# Shaping a minibinder for a Hymenobacter DUF1877 protein

The target, a DUF1877 family protein from Hymenobacter: MSITCSLQQIAWPAAEMYVRQPAMLVEVLRAEQEEFIKQWHPRFDSTSWYEAKKARSYDWVVLVKGMLSFSSIAHHLIVHGGQPVGGLEESWQLEGEAQVFHPDEVATLYRALASISLSQADEQFDGDALMVEMFQDFQRFLQEATEVNNALLLFVGP

The starting binder, 64 residues long: DNLADFSEKELKLVLKVVRRERRYKRAEAAAAGHISPEAKQTDRSHTNLIRRLEAAIEEKERQQ

The site spans a helical stretch of the target carrying Ser72, Ile73, His76, Leu77 and His80, another running from Asp104 to Ala112, and the loop residues Ser71, Gly81, Gly82 and Ser115. Below, residues numbered above 64 are the target's, and the rest are the binder's. The binder meets the site mainly through its N-terminal loop and first helix.

Every structure and outcome here is a model's prediction, untested by experiment. Each mutant is built on and compared with the incumbent, the best design so far, initially the starting binder.

## The first helix and the N-terminal loop

What does E10N/V14L do?

Result: Computed binding goes down sharply. In the incumbent, Glu10 lies against Thr108 and forms a salt bridge with Arg111, while Val14 packs against Ile73 and Leu77. Asparagine lacks the charge for that bridge, and leucine reaches farther than valine. Either could matter, but the mutant cannot be placed reliably, so its contacts are unknown.

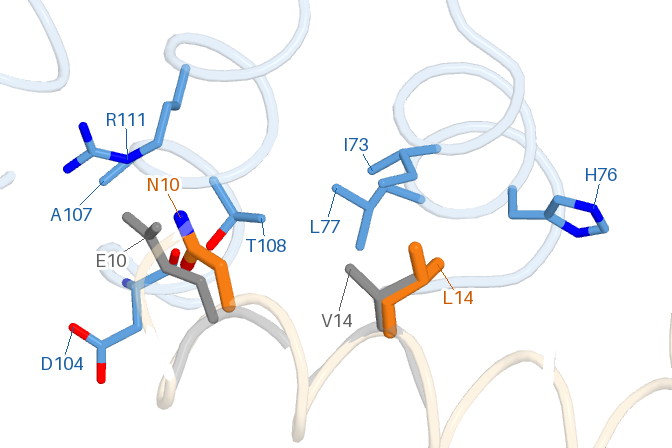
E10N/V14L overlaid on the incumbent's pose near Ile73, Leu77, Thr108 and Arg111, with old side chains gray, new ones orange and target residues blue. The close-ups each come from a single predicted structure, whose polar contacts are dashed; the text follows the consensus of the predictions, so the two can differ.

How does D5T/L13Y/V17S/H46Y fare?

Result: Computed binding goes down, and the position on the target becomes uncertain. Leu13 normally rests on Asp104 and Glu105, and Val17 on His76, His80 and Gly81. Tyrosine may crowd the first spot, while serine offers little nonpolar surface to the second. Asp5 and His46 only graze the target, making them weaker suspects.

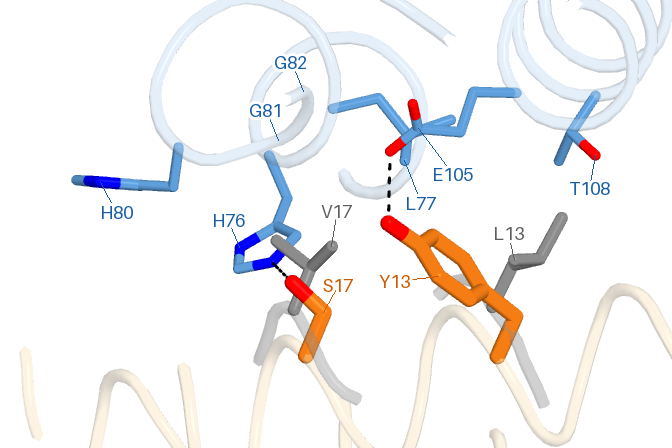
L13Y and V17S near the target's His76, His80, Gly81 and Glu105.

What happens with D1M/E10V?

Result: There is a large drop in computed binding, with no dependable placement. Asp1 packs against Ser71 and Ile73 and hydrogen-bonds to Ser71 and the backbone of Ser72 and Ile73. A carboxylate suits backbone NH groups near the start of a helix, and methionine is a poor stand-in. Valine at 10 also gives up the charge that pairs with Arg111.

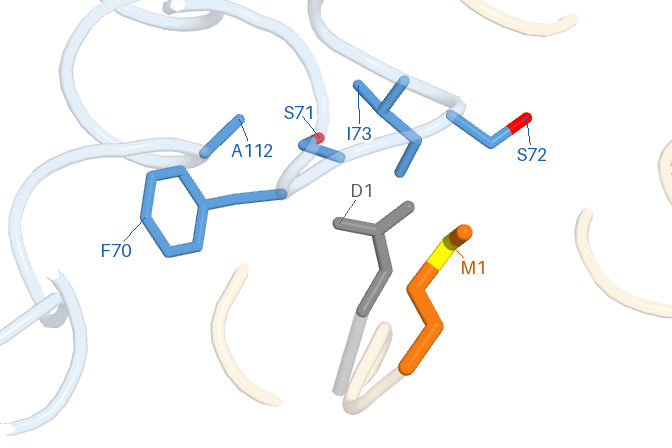
D1M superimposed on the incumbent's pose, beside Ser71, Ser72 and Ile73.

And D1H/F6W/L13S/E21T?

Result: Computed binding goes far down, and the model finds no convincing arrangement. Besides altering Asp1 and shrinking Leu13, this mutant enlarges Phe6, which nestles among Ile73, Thr108, Arg111 and Ala112. It also shortens Glu21, which packs against and hydrogen-bonds to His80. With changes all along the interface, none can be singled out.

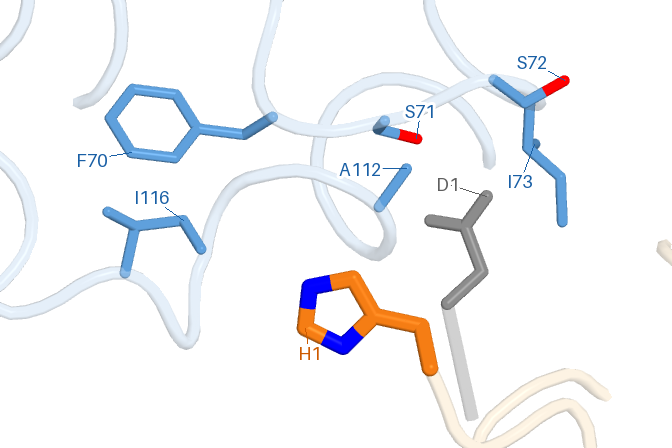
D1H laid onto the incumbent's pose, with Ser71, Ser72 and Ile73.

What follows from K9L/R20T?

Result: Down goes computed binding, by a wide margin. Lys9 forms a salt bridge with Asp104, and Arg20 hydrogen-bonds to the backbone of His80. Leucine has no charge, and threonine is probably too short to replace arginine. Losing these long polar links may explain why the mutant has no reliable pose.

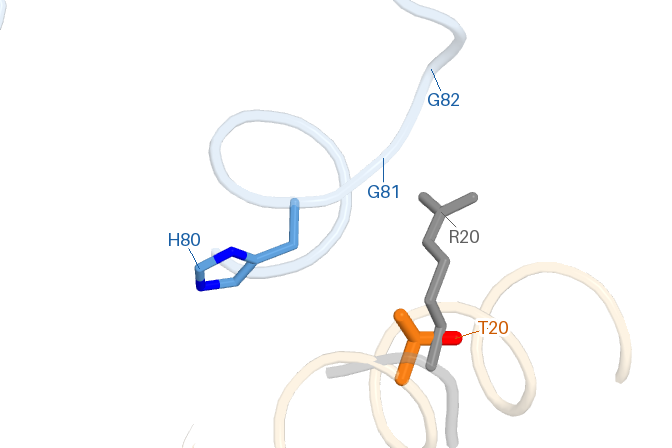
R20T near the target's His80, Gly81 and Gly82.

Where does K9R/E10Y/V17N/R20T leave us?

Result: Computed binding goes down heavily, and the docking is unresolved. Arginine preserves the positive charge facing Asp104, but tyrosine removes the negative one facing Arg111. Asparagine puts a polar amide where Val17 packs, and position 20 loses its reach toward His80. Any of these could contribute.

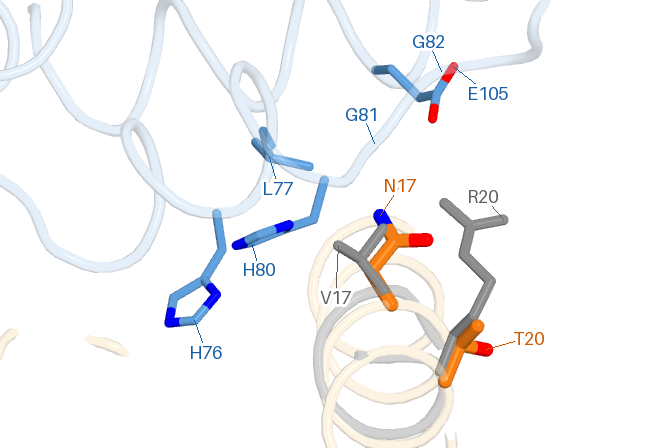
V17N and R20T overlaid on the incumbent's pose near His76, His80 and Gly81.

What about V14M/V17K?

Result: The mutant shows a steep fall in computed binding and no trustworthy pose. The two valines sit about a helical turn apart, together covering Ile73, His76, Leu77, His80 and Gly81. Both replacements are longer and more flexible, and lysine adds a charge. A plausible reading is that this surface prefers compact, nonpolar side chains.

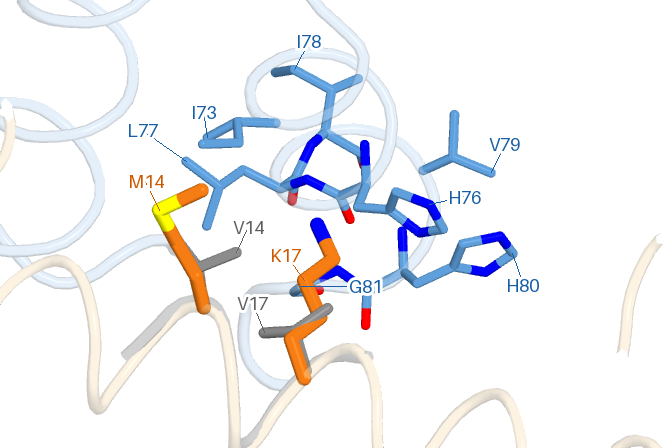
V14M and V17K superimposed on the incumbent's pose, with Ile73, His76, Leu77 and His80.

How does V17L/E21S compare?

Result: Computed binding goes down, leaving the placement in doubt. Leucine keeps position 17 nonpolar but may fit less well against His80 and Gly81. Serine may fall short of the His80 hydrogen bond that Glu21 makes. The two effects cannot be separated.

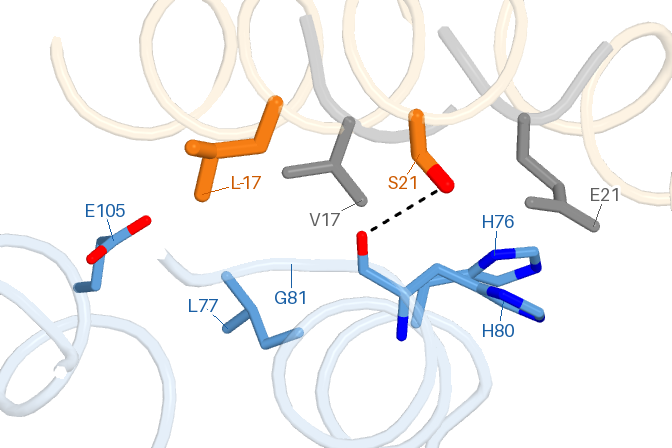
V17L and E21S beside the target's His76, His80 and Gly81.

## Around Arg111, Ile73 and His76

What does S7T/R23A bring?

Result: Computed binding goes up, and this mutant becomes the incumbent. Ser7 has no lasting contact with the target, whereas Thr7 brushes Arg111. Position 23 makes no steady contact before or after. Alanine favors helices and might steady the binder's first one, but the contacts explain little of the gain.

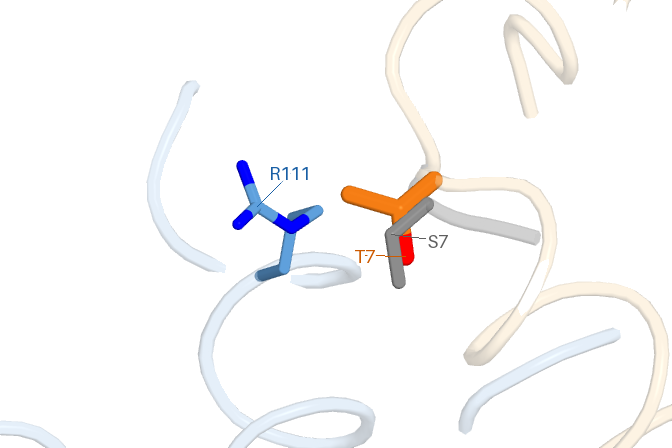
S7T beside the target's Arg111.

What is the effect of V14L/L49I?

Result: Computed binding goes down a long way, with no credible pose. Leu49, on the second helix, only skims Ser72 and His76, while Val14 sits squarely on Ile73 and Leu77. Both mutants containing V14L lose heavily, which suggests limited room there, although neither tests it alone.

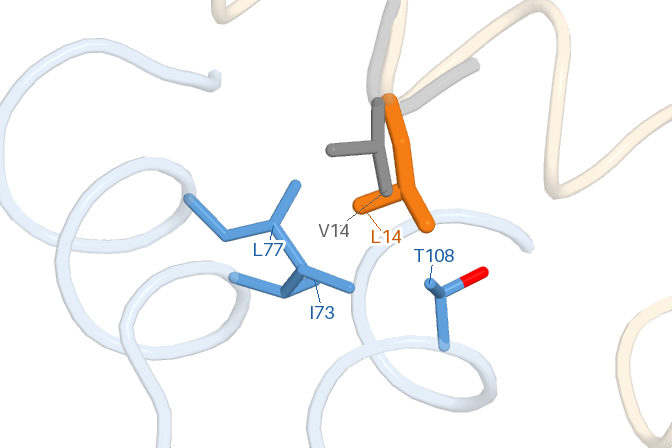
V14L with the target's Ile73, Leu77 and Thr108.

What do we get from L49F/E61K?

Result: Computed binding holds about level, so the incumbent stays. Phe49 packs against Ser72 and His76, which leucine only grazes, and Arg20 gains a hydrogen bond to the Gly82 backbone. Position 61 has no steady target contact in either form. Added contact does not necessarily improve a prediction.

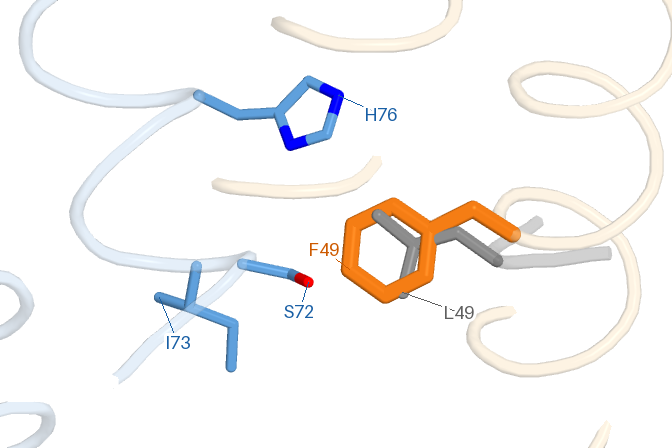
L49F next to the target's Ser72, Ile73 and His76.

How about H46L/R52Q?

Result: Up goes computed binding, and both substitutions are carried forward. Leu46 touches His76 only lightly, as His46 does, and neither arginine nor glutamine at 52 engages the target steadily. The new contact appears elsewhere: Glu21 now hydrogen-bonds to His76 as well as His80. The substitutions may help indirectly, by letting that glutamate settle between the histidines.

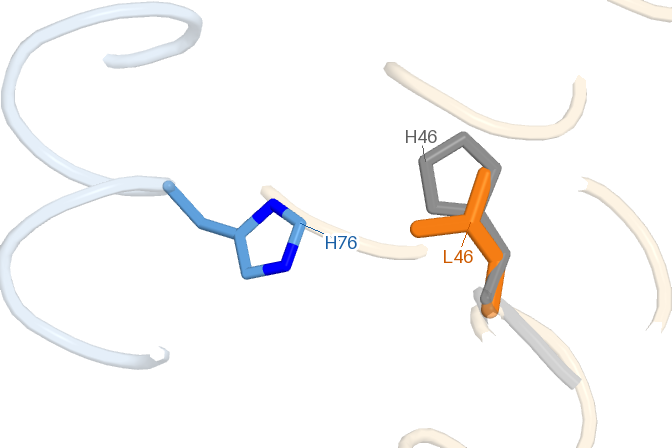
H46L beside the target's His76.

## From Ser71 across to Glu105 and His80

What comes of D1T/F6I/V14E/L46S?

Result: Computed binding goes down drastically, and no placement is dependable. Threonine lacks the carboxylate that Asp1 presents to Ser71 and its neighbors, and isoleucine lacks the broad ring of Phe6. Glutamate at 14 would push a charge against nonpolar Ile73 and Leu77. Serine also replaces the newly adopted Leu46, so several causes are possible.

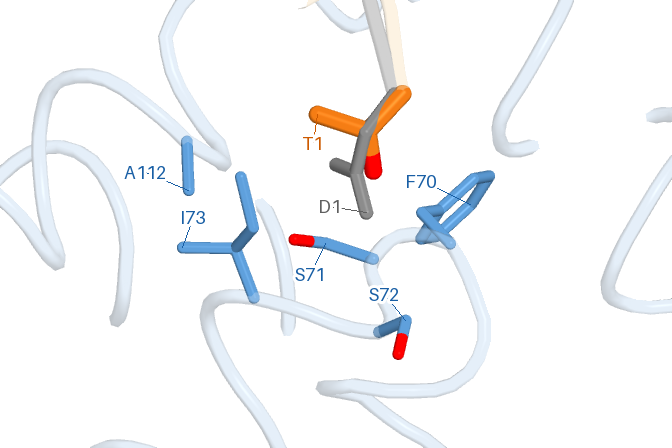
D1T laid onto the incumbent's pose near Ser71, Ser72 and Ile73.

What does D5L/L13T/K40R/I57V do?

Result: Computed binding goes up, making this the new incumbent. Leu5 brushes Ser115 as well as Arg111, which Asp5 already grazes. Thr13 keeps leucine's packing against Glu105 but not against Asp104, and a smaller, partly polar residue may suit this acidic patch. Positions 40 and 57 have no steady target contact before or after. The credit belongs to the set as a whole.

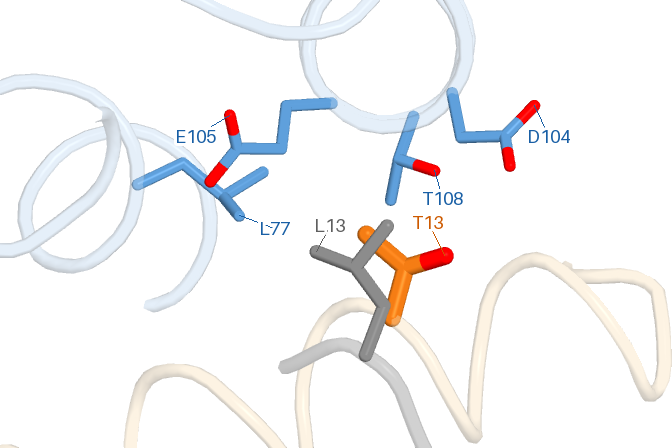
L13T near the target's Leu77, Asp104, Glu105 and Thr108.

How does T13S/E21Q perform?

Result: Computed binding goes down sharply, and the pose becomes unreliable. Serine drops a methyl group that may help Thr13 pack against Glu105. Glutamine keeps the length of Glu21 but loses its charge and swaps an acceptor oxygen for a donor group. That could upset the hydrogen bonds to His76 and His80.

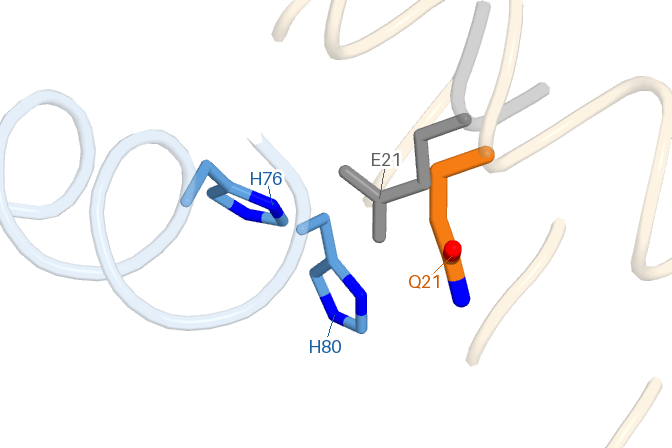
E21Q with the target's His76 and His80.

And D1Y/V17K?

Result: A large fall in computed binding accompanies an uncertain placement. Tyrosine puts a bulky ring where Asp1 hydrogen-bonds around Ser71. Lysine brings length and charge to the spot where Val17 now packs against Leu77, His80 and Gly81. Both positions also feature in earlier losses, always alongside other substitutions.

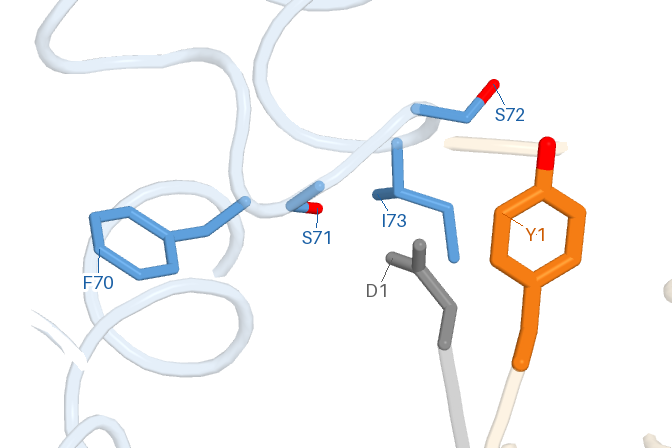
D1Y overlaid on the incumbent's pose, beside Phe70, Ser71, Ser72 and Ile73.

What happens with K9R/L49N?

Result: Computed binding goes far down. Yet Arg9 keeps the salt bridge with Asp104, Asn49 grazes His76 just as leucine does, and Thr13 gains packing against Asp104. These contacts do not account for the loss. Asparagine, a poor helix former, might unsettle the second helix, but that is conjecture.

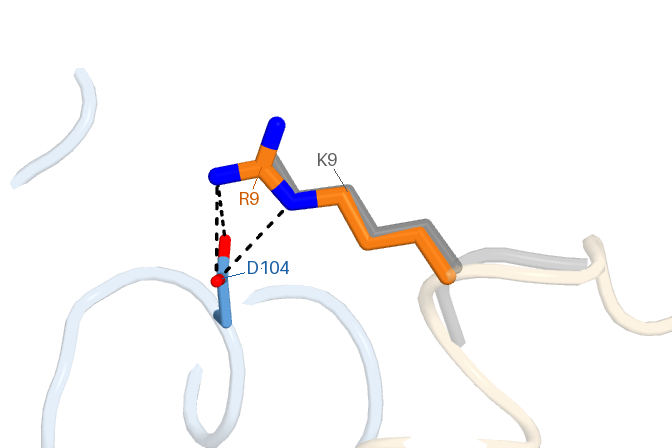
K9R beside the target's Asp104.

Where does F6L/R20T/E21M/K25H land?

Result: Computed binding goes down steeply, and the model cannot seat the mutant with confidence. Leucine offers less surface than Phe6 to the patch between Ile73 and Ala112. Threonine probably cannot reach the His80 and Gly82 backbone, both now bonded by Arg20, and methionine cannot reproduce the hydrogen bonds of Glu21. Lys25 only brushes His80, so its replacement may matter less.

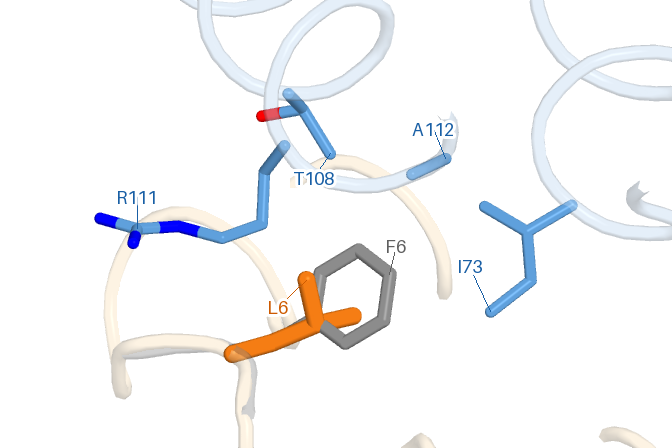
F6L superimposed on the incumbent's pose among Ile73, Thr108, Arg111 and Ala112.

## The whole interface

The best design carries D5L/S7T/L13T/R23A/K40R/H46L/R52Q/I57V. Its computed binding is far above that of the starting binder, and its interface is predicted with confidence.

Its sequence: DNLALFTEKELKTVLKVVRRERAYKRAEAAAAGHISPEARQTDRSLTNLIRQLEAAVEEKERQQ

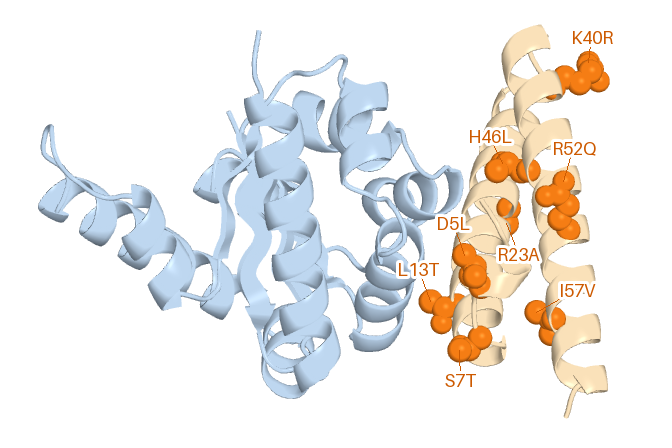
The final complex, with the target pale blue, the binder pale orange and the side chains that differ from the start as orange spheres.

What does this target want from a binder? No substitution is tested alone, so the answer rests on recurring patterns and modelled contacts.

The predictions favor a nonpolar center, with Phe6 among Ile73, Thr108, Arg111 and Ala112, Val14 on Ile73, Val17 on Leu77, His80 and Gly81, and the never-varied Val18 on His76. Around it they favor precisely matched polar groups. Asp1 supplies a short carboxylate at Ser71 and the adjoining backbone, Lys9 a positive charge for Asp104, and Glu10 a negative one for Arg111. Arg20 reaches the His80 and Gly82 backbone, while Glu21 bonds to both His76 and His80. At 13, a compact threonine fits against Glu105, whereas mutants with serine or tyrosine there do worse.

The predicted gains come mostly from sets of substitutions at the rim or away from the target, such as those including Leu5, Thr7 and Leu46, though the rim is not free of risk. The predictions argue against lengthening or charging the valines at 14 and 17, making 17 polar, resizing Phe6, shortening Arg20, or removing the charges at 1, 9, 10 and 21.